Researcher: The target is UPF0102 protein MM35RIKEN_05680, from Bacillota.

Target sequence: MSRSVGTWGEAQVANYLRQKKFRLVAHSYRCRFGEIDLIAMDGNTLCFVEVKTRSNLSVGLPRDYVTAAKRERIRKTALFYLSEKNLDCPVRFDVAEVYRGADGGVARITYMKNAFEVEAN

Starting minibinder: DLSDFAKQLEFYVKNGYAELASKGPYADLFRYLSDPKIKHSEKTLENMMKLFIYLMVEDKVTDEQIEQFLAKYPKGLAEFERRQAQQ

Computed backbone of the complex, before any changes:
Amino acid sequence: MSRSVGTWGEAQVANYLRQKKFRLVAHSYRCRFGEIDLIAMDGNTLCFVEVKTRSNLSVGLPRDYVTAAKRERIRKTALFYLSEKNLDCPVRFDVAEVYRGADGGVARITYMKNAFEVEAN
Amino acid sequence: DLSDFAKQLEFYVKNGYAELASKGPYADLFRYLSDPKIKHSEKTLENMMKLFIYLMVEDKVTDEQIEQFLAKYPKGLAEFERRQAQQ
């Protein structure tokens, strides 16, 4: 999947979140630990959102997991963000899947709230 | 097509949101988009989308502008991919 298709998927999720009354906070937040695609408020909960863009040709494939290594990088990046912004609010890790149709448009968005845990077990 | 999309984005950057874009994380992108020698490429399409997401985060675009922008982008990307397949 090309970078421009991935960024398009992030724009689609950003618009989806606006339509769901989330308040967008940041896009492509980076620090030395990693990157978070989107950060948004769902009420009082700060959501760190991973966006996965899939092509229409991938229809019927099993859902991809965010790997354990990727989850750890996201957790570290989110902790750095909270510290940098001096925030102490409820947090959540969400995953959005954007399926690109044959015409290049959006065929489907699947949004998974609380897709993985904040705390380690 | 890509030409209309690029012109529309450049108009927003130049006339409505230049100060915000020039101070944000995409200051170099604003200068790049203002260059009349800009060519349409996958990198240009990606950068235009990144700037538009930045404007969404800053709440500087309307729902109508978002719909128009997102509707035009798939056509531009599909045309770019078609040209690549012919090479």
């Amino acid at each position: 999947m090309s970078r421009s298709v991935g960024t398009w998927g992030e724009a689609q999720v950003a618009n989806y979140l606006r339509q769901k009354k989330f308040r967008l906070v940041a896009h492509s937040y980076r620090c030395r630990f990693g990157e978070i695609d989107l950060i948004a408020m769902d009420g009082n909960t700060l959501c760190f959102v991973e966006v996965k863009t899939r092509s229409n040709l991938s229809v019927g494939l099993p859902r991809d997991y965010v790997t354990a290594a990727k989850r750890e990088r996201i957790r570290k990046t989110a902790l750095f963000y909270l510290s940098e912004k001096n925030l102490d609010c409820p947090v959540r890790f969400d995953v959005a899947e954007v399926y690109r149709g044959a015409d290049g448009g959006v065929a489907r968005i699947t949004y998974m709230k609380n897709a993985f845990e904040v705390e380690a077990n | 097509d890509l030409s209309d999309f690029a012109k529309q984005l450049e108009f927003y950057v130049k006339n409505g949101y230049a100060e915000l874009a020039s101070k944000g994380p995409y200051a170099d992108l604003f200068r790049y988009l203002s260059d009349p020698k800009i060519k349409h490429s996958e990198k240009t399409l990606e950068n235009m989308m990144k700037l538009f997401i930045y404007l969404m985060v800053e709440d500087k675009v309307t729902d109508e502008q978002i719909e128009q922008f997102l509707a035009k982008y798939p056509k531009g990307l599909a045309e770019f991919e078609r040209r690549q397949a012919q090479q």

Modeller: All structures and binding effects here are computed, not measured.

Researcher: The binder's M49, in helix 4, rests against target T7, W8 and A11, while its P74, in helix 5, meets target G104. What does M49H+P74A do?

Modeller: It brings a predicted loss. H49 hydrogen-bonds to target T7 and the S4 and W8 backbone but leaves A11, and A74 makes little contact. The new bonds may not repay the lost nonpolar packing, though either mutation could be responsible.

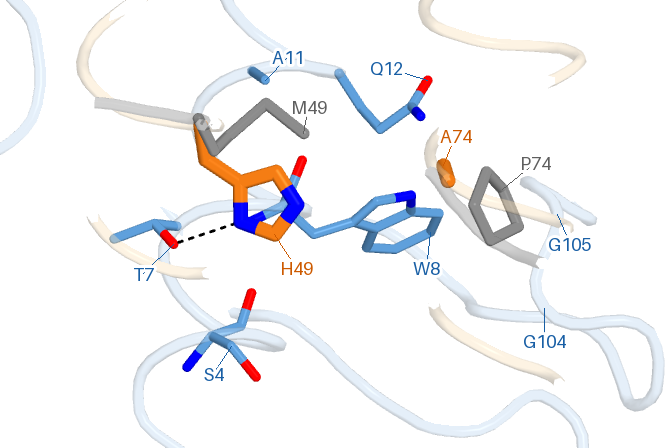
M49H+P74A near target S4, T7, W8 and G104, with old side chains gray, new ones orange and target residues blue. Only one of the repeated predictions is pictured each time, with dashes for its possible hydrogen bonds; a bond that most other predictions lack is treated as absent in the text.

Researcher: Binder K50 lies near the similarly charged target R3, and binder E81 forms a salt bridge with target R100. What about K50Y+E81L?

Modeller: A large predicted loss, with no reliable binding arrangement. Removing the salt bridge may contribute, but the mutations' effects cannot be separated.

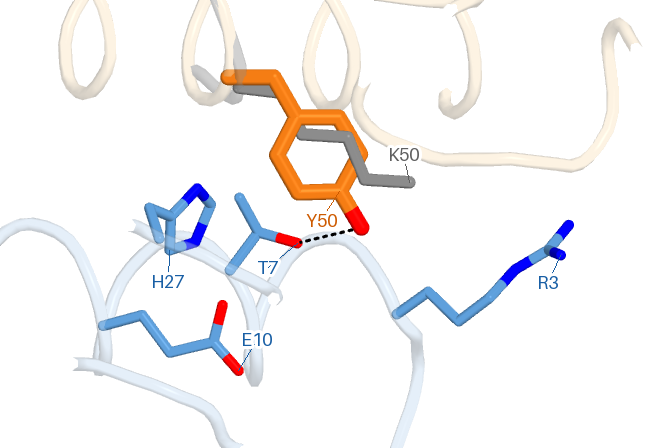
K50Y beside target R3, T7, E10 and H27.

Researcher: K50L+V57Y replaces that lysine along with binder V57, which sits against target strand residues L24, V25 and A26. How does it fare?

Modeller: It is a far poorer predicted binder, and its placement is uncertain. Tyrosine might crowd the strand, or K50 might matter, since this mutant and the previous one both remove it.

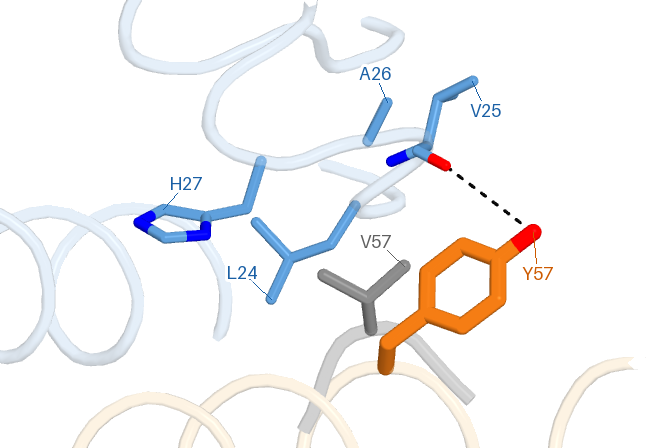
V57Y beside target L24, V25, A26 and H27.

Researcher: And E67Q, at a helix 5 position without consistent target contact?

Modeller: The predicted loss is large, and no dependable complex emerges. The contacts don't explain it.

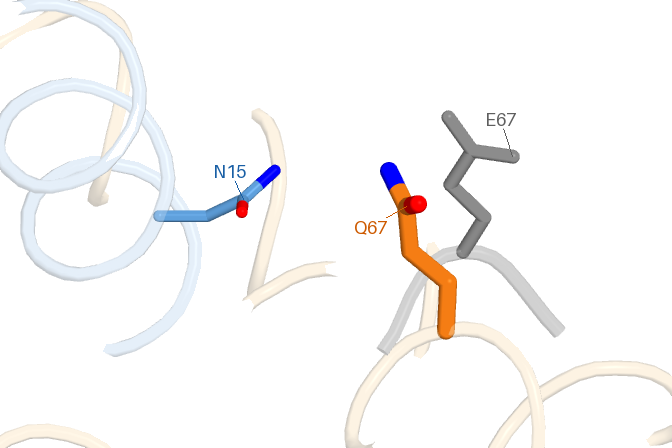
E67Q overlaid on the earlier design's pose, near target N15.

Researcher: In helix 5, binder L70 touches target Q12 and N15, and binder L77 touches target V5 and R100. What follows from L70F+L77S?

Modeller: Predicted binding is about unchanged, so the starting design remains the incumbent. F70 additionally reaches target A11, while S77 only grazes target S2, S4 and V5. Packing added at one site may offset packing lost at the other.

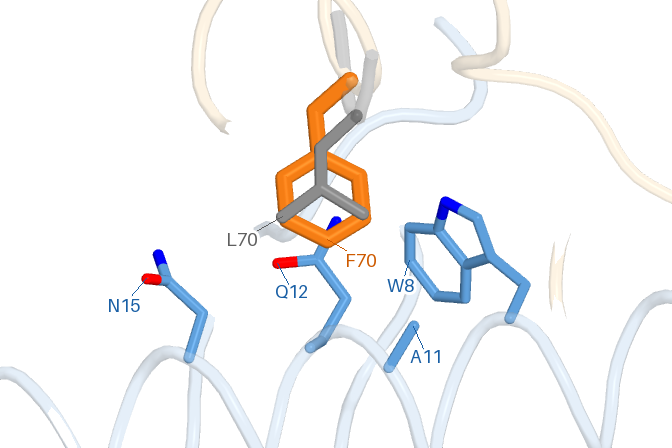
L70F among target W8, A11, Q12 and N15.

Researcher: Binder E42, in helix 4, hydrogen-bonds to target S2 and leans on S4. What if it changes along with P74, the neighbour of target G104, in E42D+P74T?

Modeller: That gives a large predicted gain and becomes the incumbent, so both mutations carry forward. D42 hydrogen-bonds to target S2 and S4 and to the backbone of R3 and S4. T74 hydrogen-bonds to target W8, and binder L77 trades target R100 for S4 and W8. The shorter aspartate plausibly caps the start of the target helix, where backbone NH groups lack partners, but neither mutation can be credited alone.

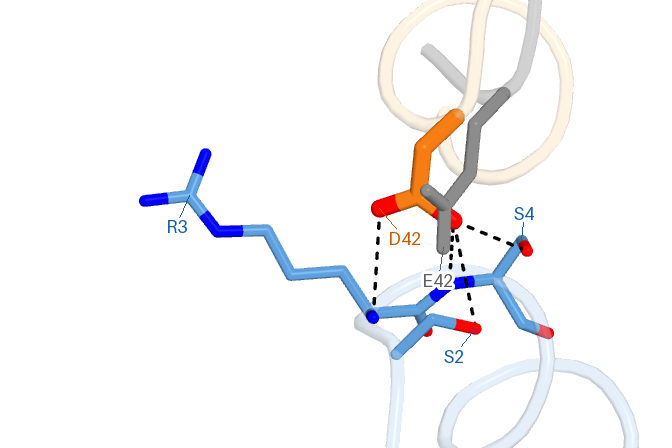
E42D beside target S2, R3 and S4.

Researcher: Binder I66 lies against target N15 and R18, and binder L77 now covers target S4, V5 and W8. How does I66L+L77S compare?

Modeller: It is a much poorer predicted binder. L66 keeps target N15 but loses R18, and S77 exchanges its packing for a hydrogen bond to target R100. Thinner packing along helix 5 may be the cause, although L77S appeared earlier in a neutral pair.

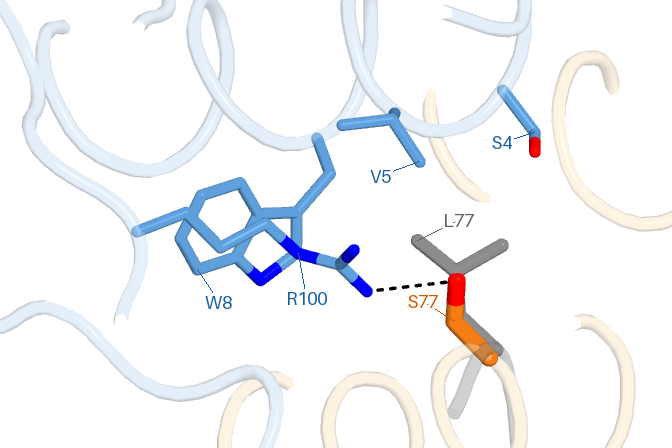
L77S near target S4, V5, W8 and R100.

Researcher: What does L77Q alone do, at that same leucine?

Modeller: Predicted binding holds roughly level, and the incumbent stays. Q77 hydrogen-bonds to the side chain and backbone of target S4, which may compensate for the leucine's packing.

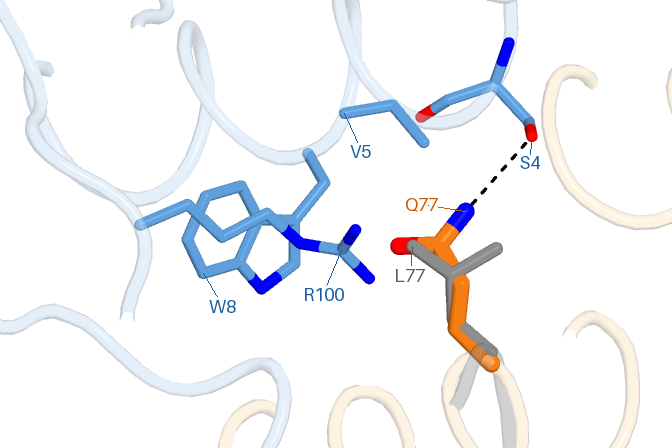
L77Q near target S4, V5, W8 and R100.

Researcher: M56K+T74Q changes the binder methionine touching target A14 and N15, and the threonine bonded to target W8. What happens?

Modeller: A large predicted loss follows, without a trustworthy pose. Lysine may put charge where a nonpolar side chain fits, and glutamine may be too long to preserve threonine's bond.

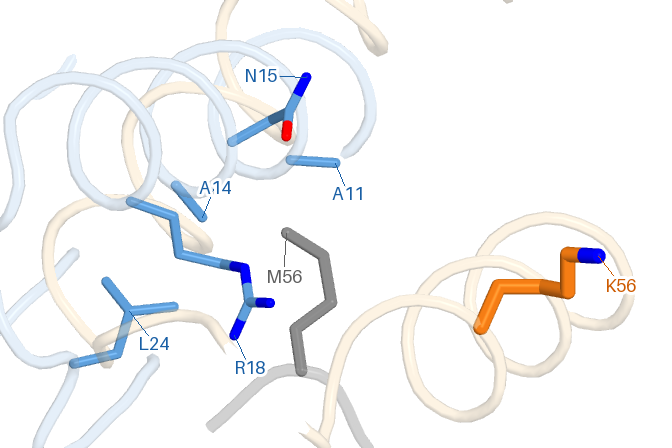
M56K overlaid on the earlier design's pose, near target A14, N15 and R18.

Researcher: Binder I53 contacts target E10, A11 and H27, while binder I66 contacts target N15 and R18. What about I53R+I66K?

Modeller: This mutant is a far poorer predicted binder and cannot be placed with confidence. Both mutations put charges into packed positions, and K66 could repel target R18.

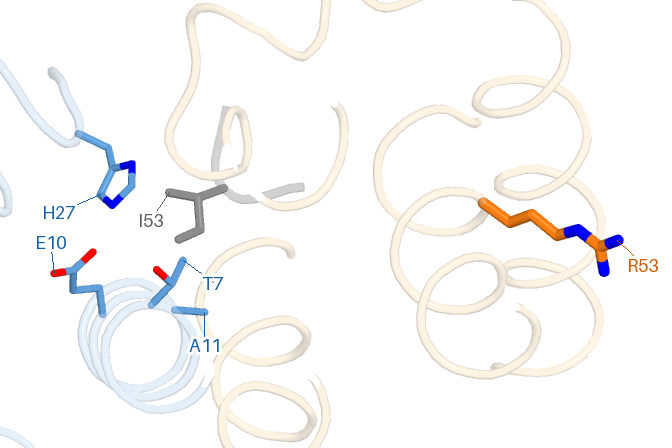
I53R overlaid on the earlier design's pose, near target E10, A11 and H27.

Researcher: How does L77E fare, replacing the leucine on target S4, V5 and W8 with an acid?

Modeller: It produces a predicted loss. E77 forms a salt bridge with target R100, but the leucine's packing disappears, as does binder T74's bond to target W8. The charge pair apparently cannot replace them.

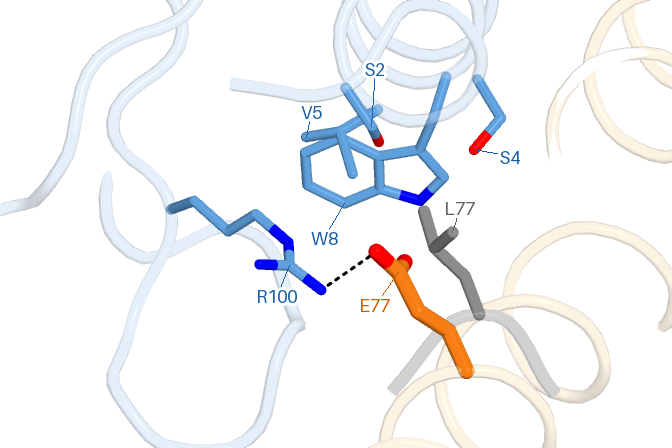
L77E near target S4, V5, W8 and R100.

Researcher: Binder L45 only brushes target S4, whereas binder I66 rests on target N15 and R18. What comes of L45I+I66Q?

Modeller: A poorer predicted binder. I45 stays peripheral, and Q66 adds hydrogen bonds to both of its target neighbours. Elsewhere, binder D42 loses its bond to the target R3 backbone, and binder Y73 leaves target W8. Those losses may outweigh the new bonds.

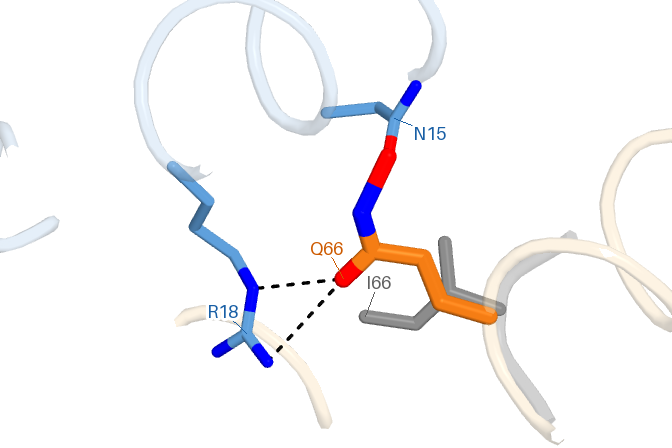
I66Q beside target N15 and R18.

Researcher: And L45E+L77W, changing both the leucine skimming target S4 and the one covering S4, V5 and W8?

Modeller: The result is a predicted loss. E45 still hardly reaches the target, W77 lies against target R100 instead, and binder T74 loses its bond to target W8. Tryptophan may be too bulky for the leucine's site, though E45 could contribute.

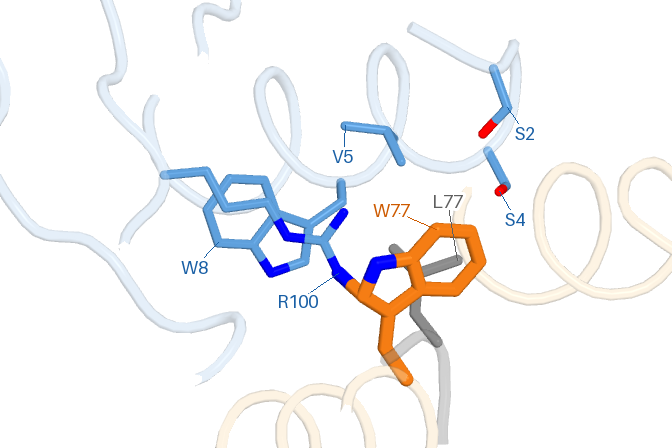
L77W near target S4, V5, W8 and R100.

Researcher: What does M49I do, where methionine meets target T7, W8 and A11?

Modeller: It makes little predicted difference, and the incumbent keeps methionine. I49 retains target T7 and A11 without W8, suggesting that nonpolar contact with those two suffices here.

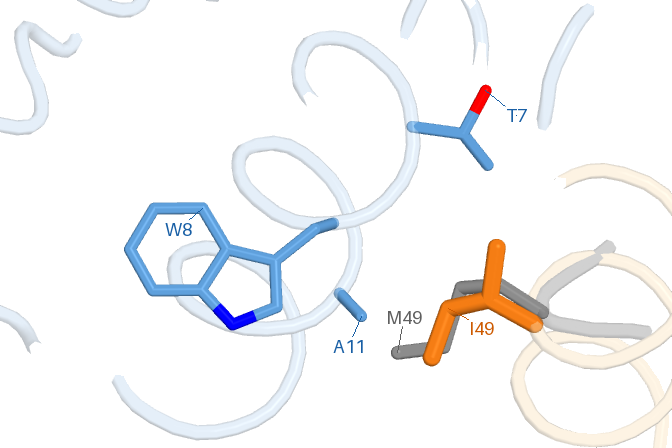
M49I beside target T7, W8 and A11.

Researcher: How about L77F, exchanging the leucine against target S4, V5 and W8 for an aromatic residue?

Modeller: It is a poorer predicted binder. F77 makes only glancing contact with target S4 and R100, so the rigid ring probably fits less well than leucine.

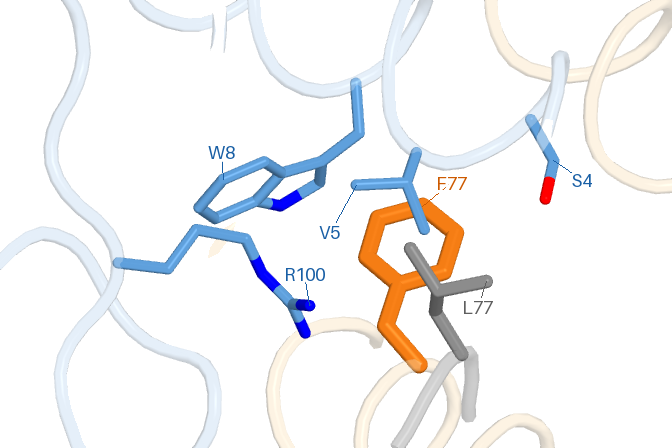
L77F near target S4, V5, W8 and R100.

Researcher: Binder E46, in helix 4, lies against target R3 and S4. What does reversing its charge with E46K do?

Modeller: It yields a predicted gain and becomes the incumbent. K46 keeps both contacts despite sharing target R3's charge. The starting design's salt bridge from E46 to R3 was already absent, and binder K43 is now no longer close to R3, perhaps easing repulsion. Still, the contacts don't fully explain the gain.

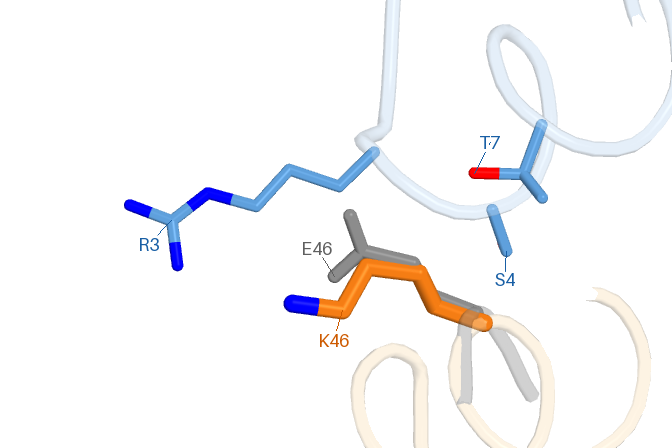
E46K beside target R3, S4 and T7.

Researcher: Which design is best overall?

Modeller: The one carrying E42D+E46K+P74T, a far better predicted binder than the start, with a confidently modelled interface.

Final sequence: DLSDFAKQLEFYVKNGYAELASKGPYADLFRYLSDPKIKHSDKTLKNMMKLFIYLMVEDKVTDEQIEQFLAKYTKGLAEFERRQAQQ

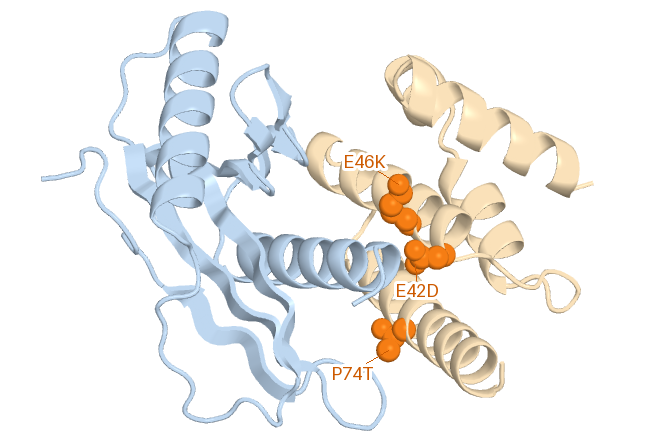
The final complex, with the target pale blue, the binder pale orange and the side chains changed by E42D+E46K+P74T as orange spheres.

Researcher: What does this target want from a binder?

Modeller: The predictions favor a short hydrogen-bond acceptor, binder D42, at target S2 to S4, together with a small hydroxyl side chain, binder T74, at target W8. In that setting they prefer lysine to glutamate at binder position 46.

Along helix 4, they favor nonpolar M49, I53, M56 and V57 against the target's helix and strand, with isoleucine tolerated at 49. On helix 5, I66, L70, Y73 and L77 supply packing, while D63 and E81 pair with target R18 and R100. Binder position 77 does best when it engages target S4, through leucine's packing or glutamine's hydrogen bonds.

They disfavor aromatics or glutamate at binder position 77, and glutamine at 67. Judging only from paired mutations, they also discourage positive charges at 53, 56 and 66, histidine at 49, tyrosine at 57, and replacing K50, I66 or E81. An added hydrogen bond or salt bridge often brings no predicted gain when it costs existing packing.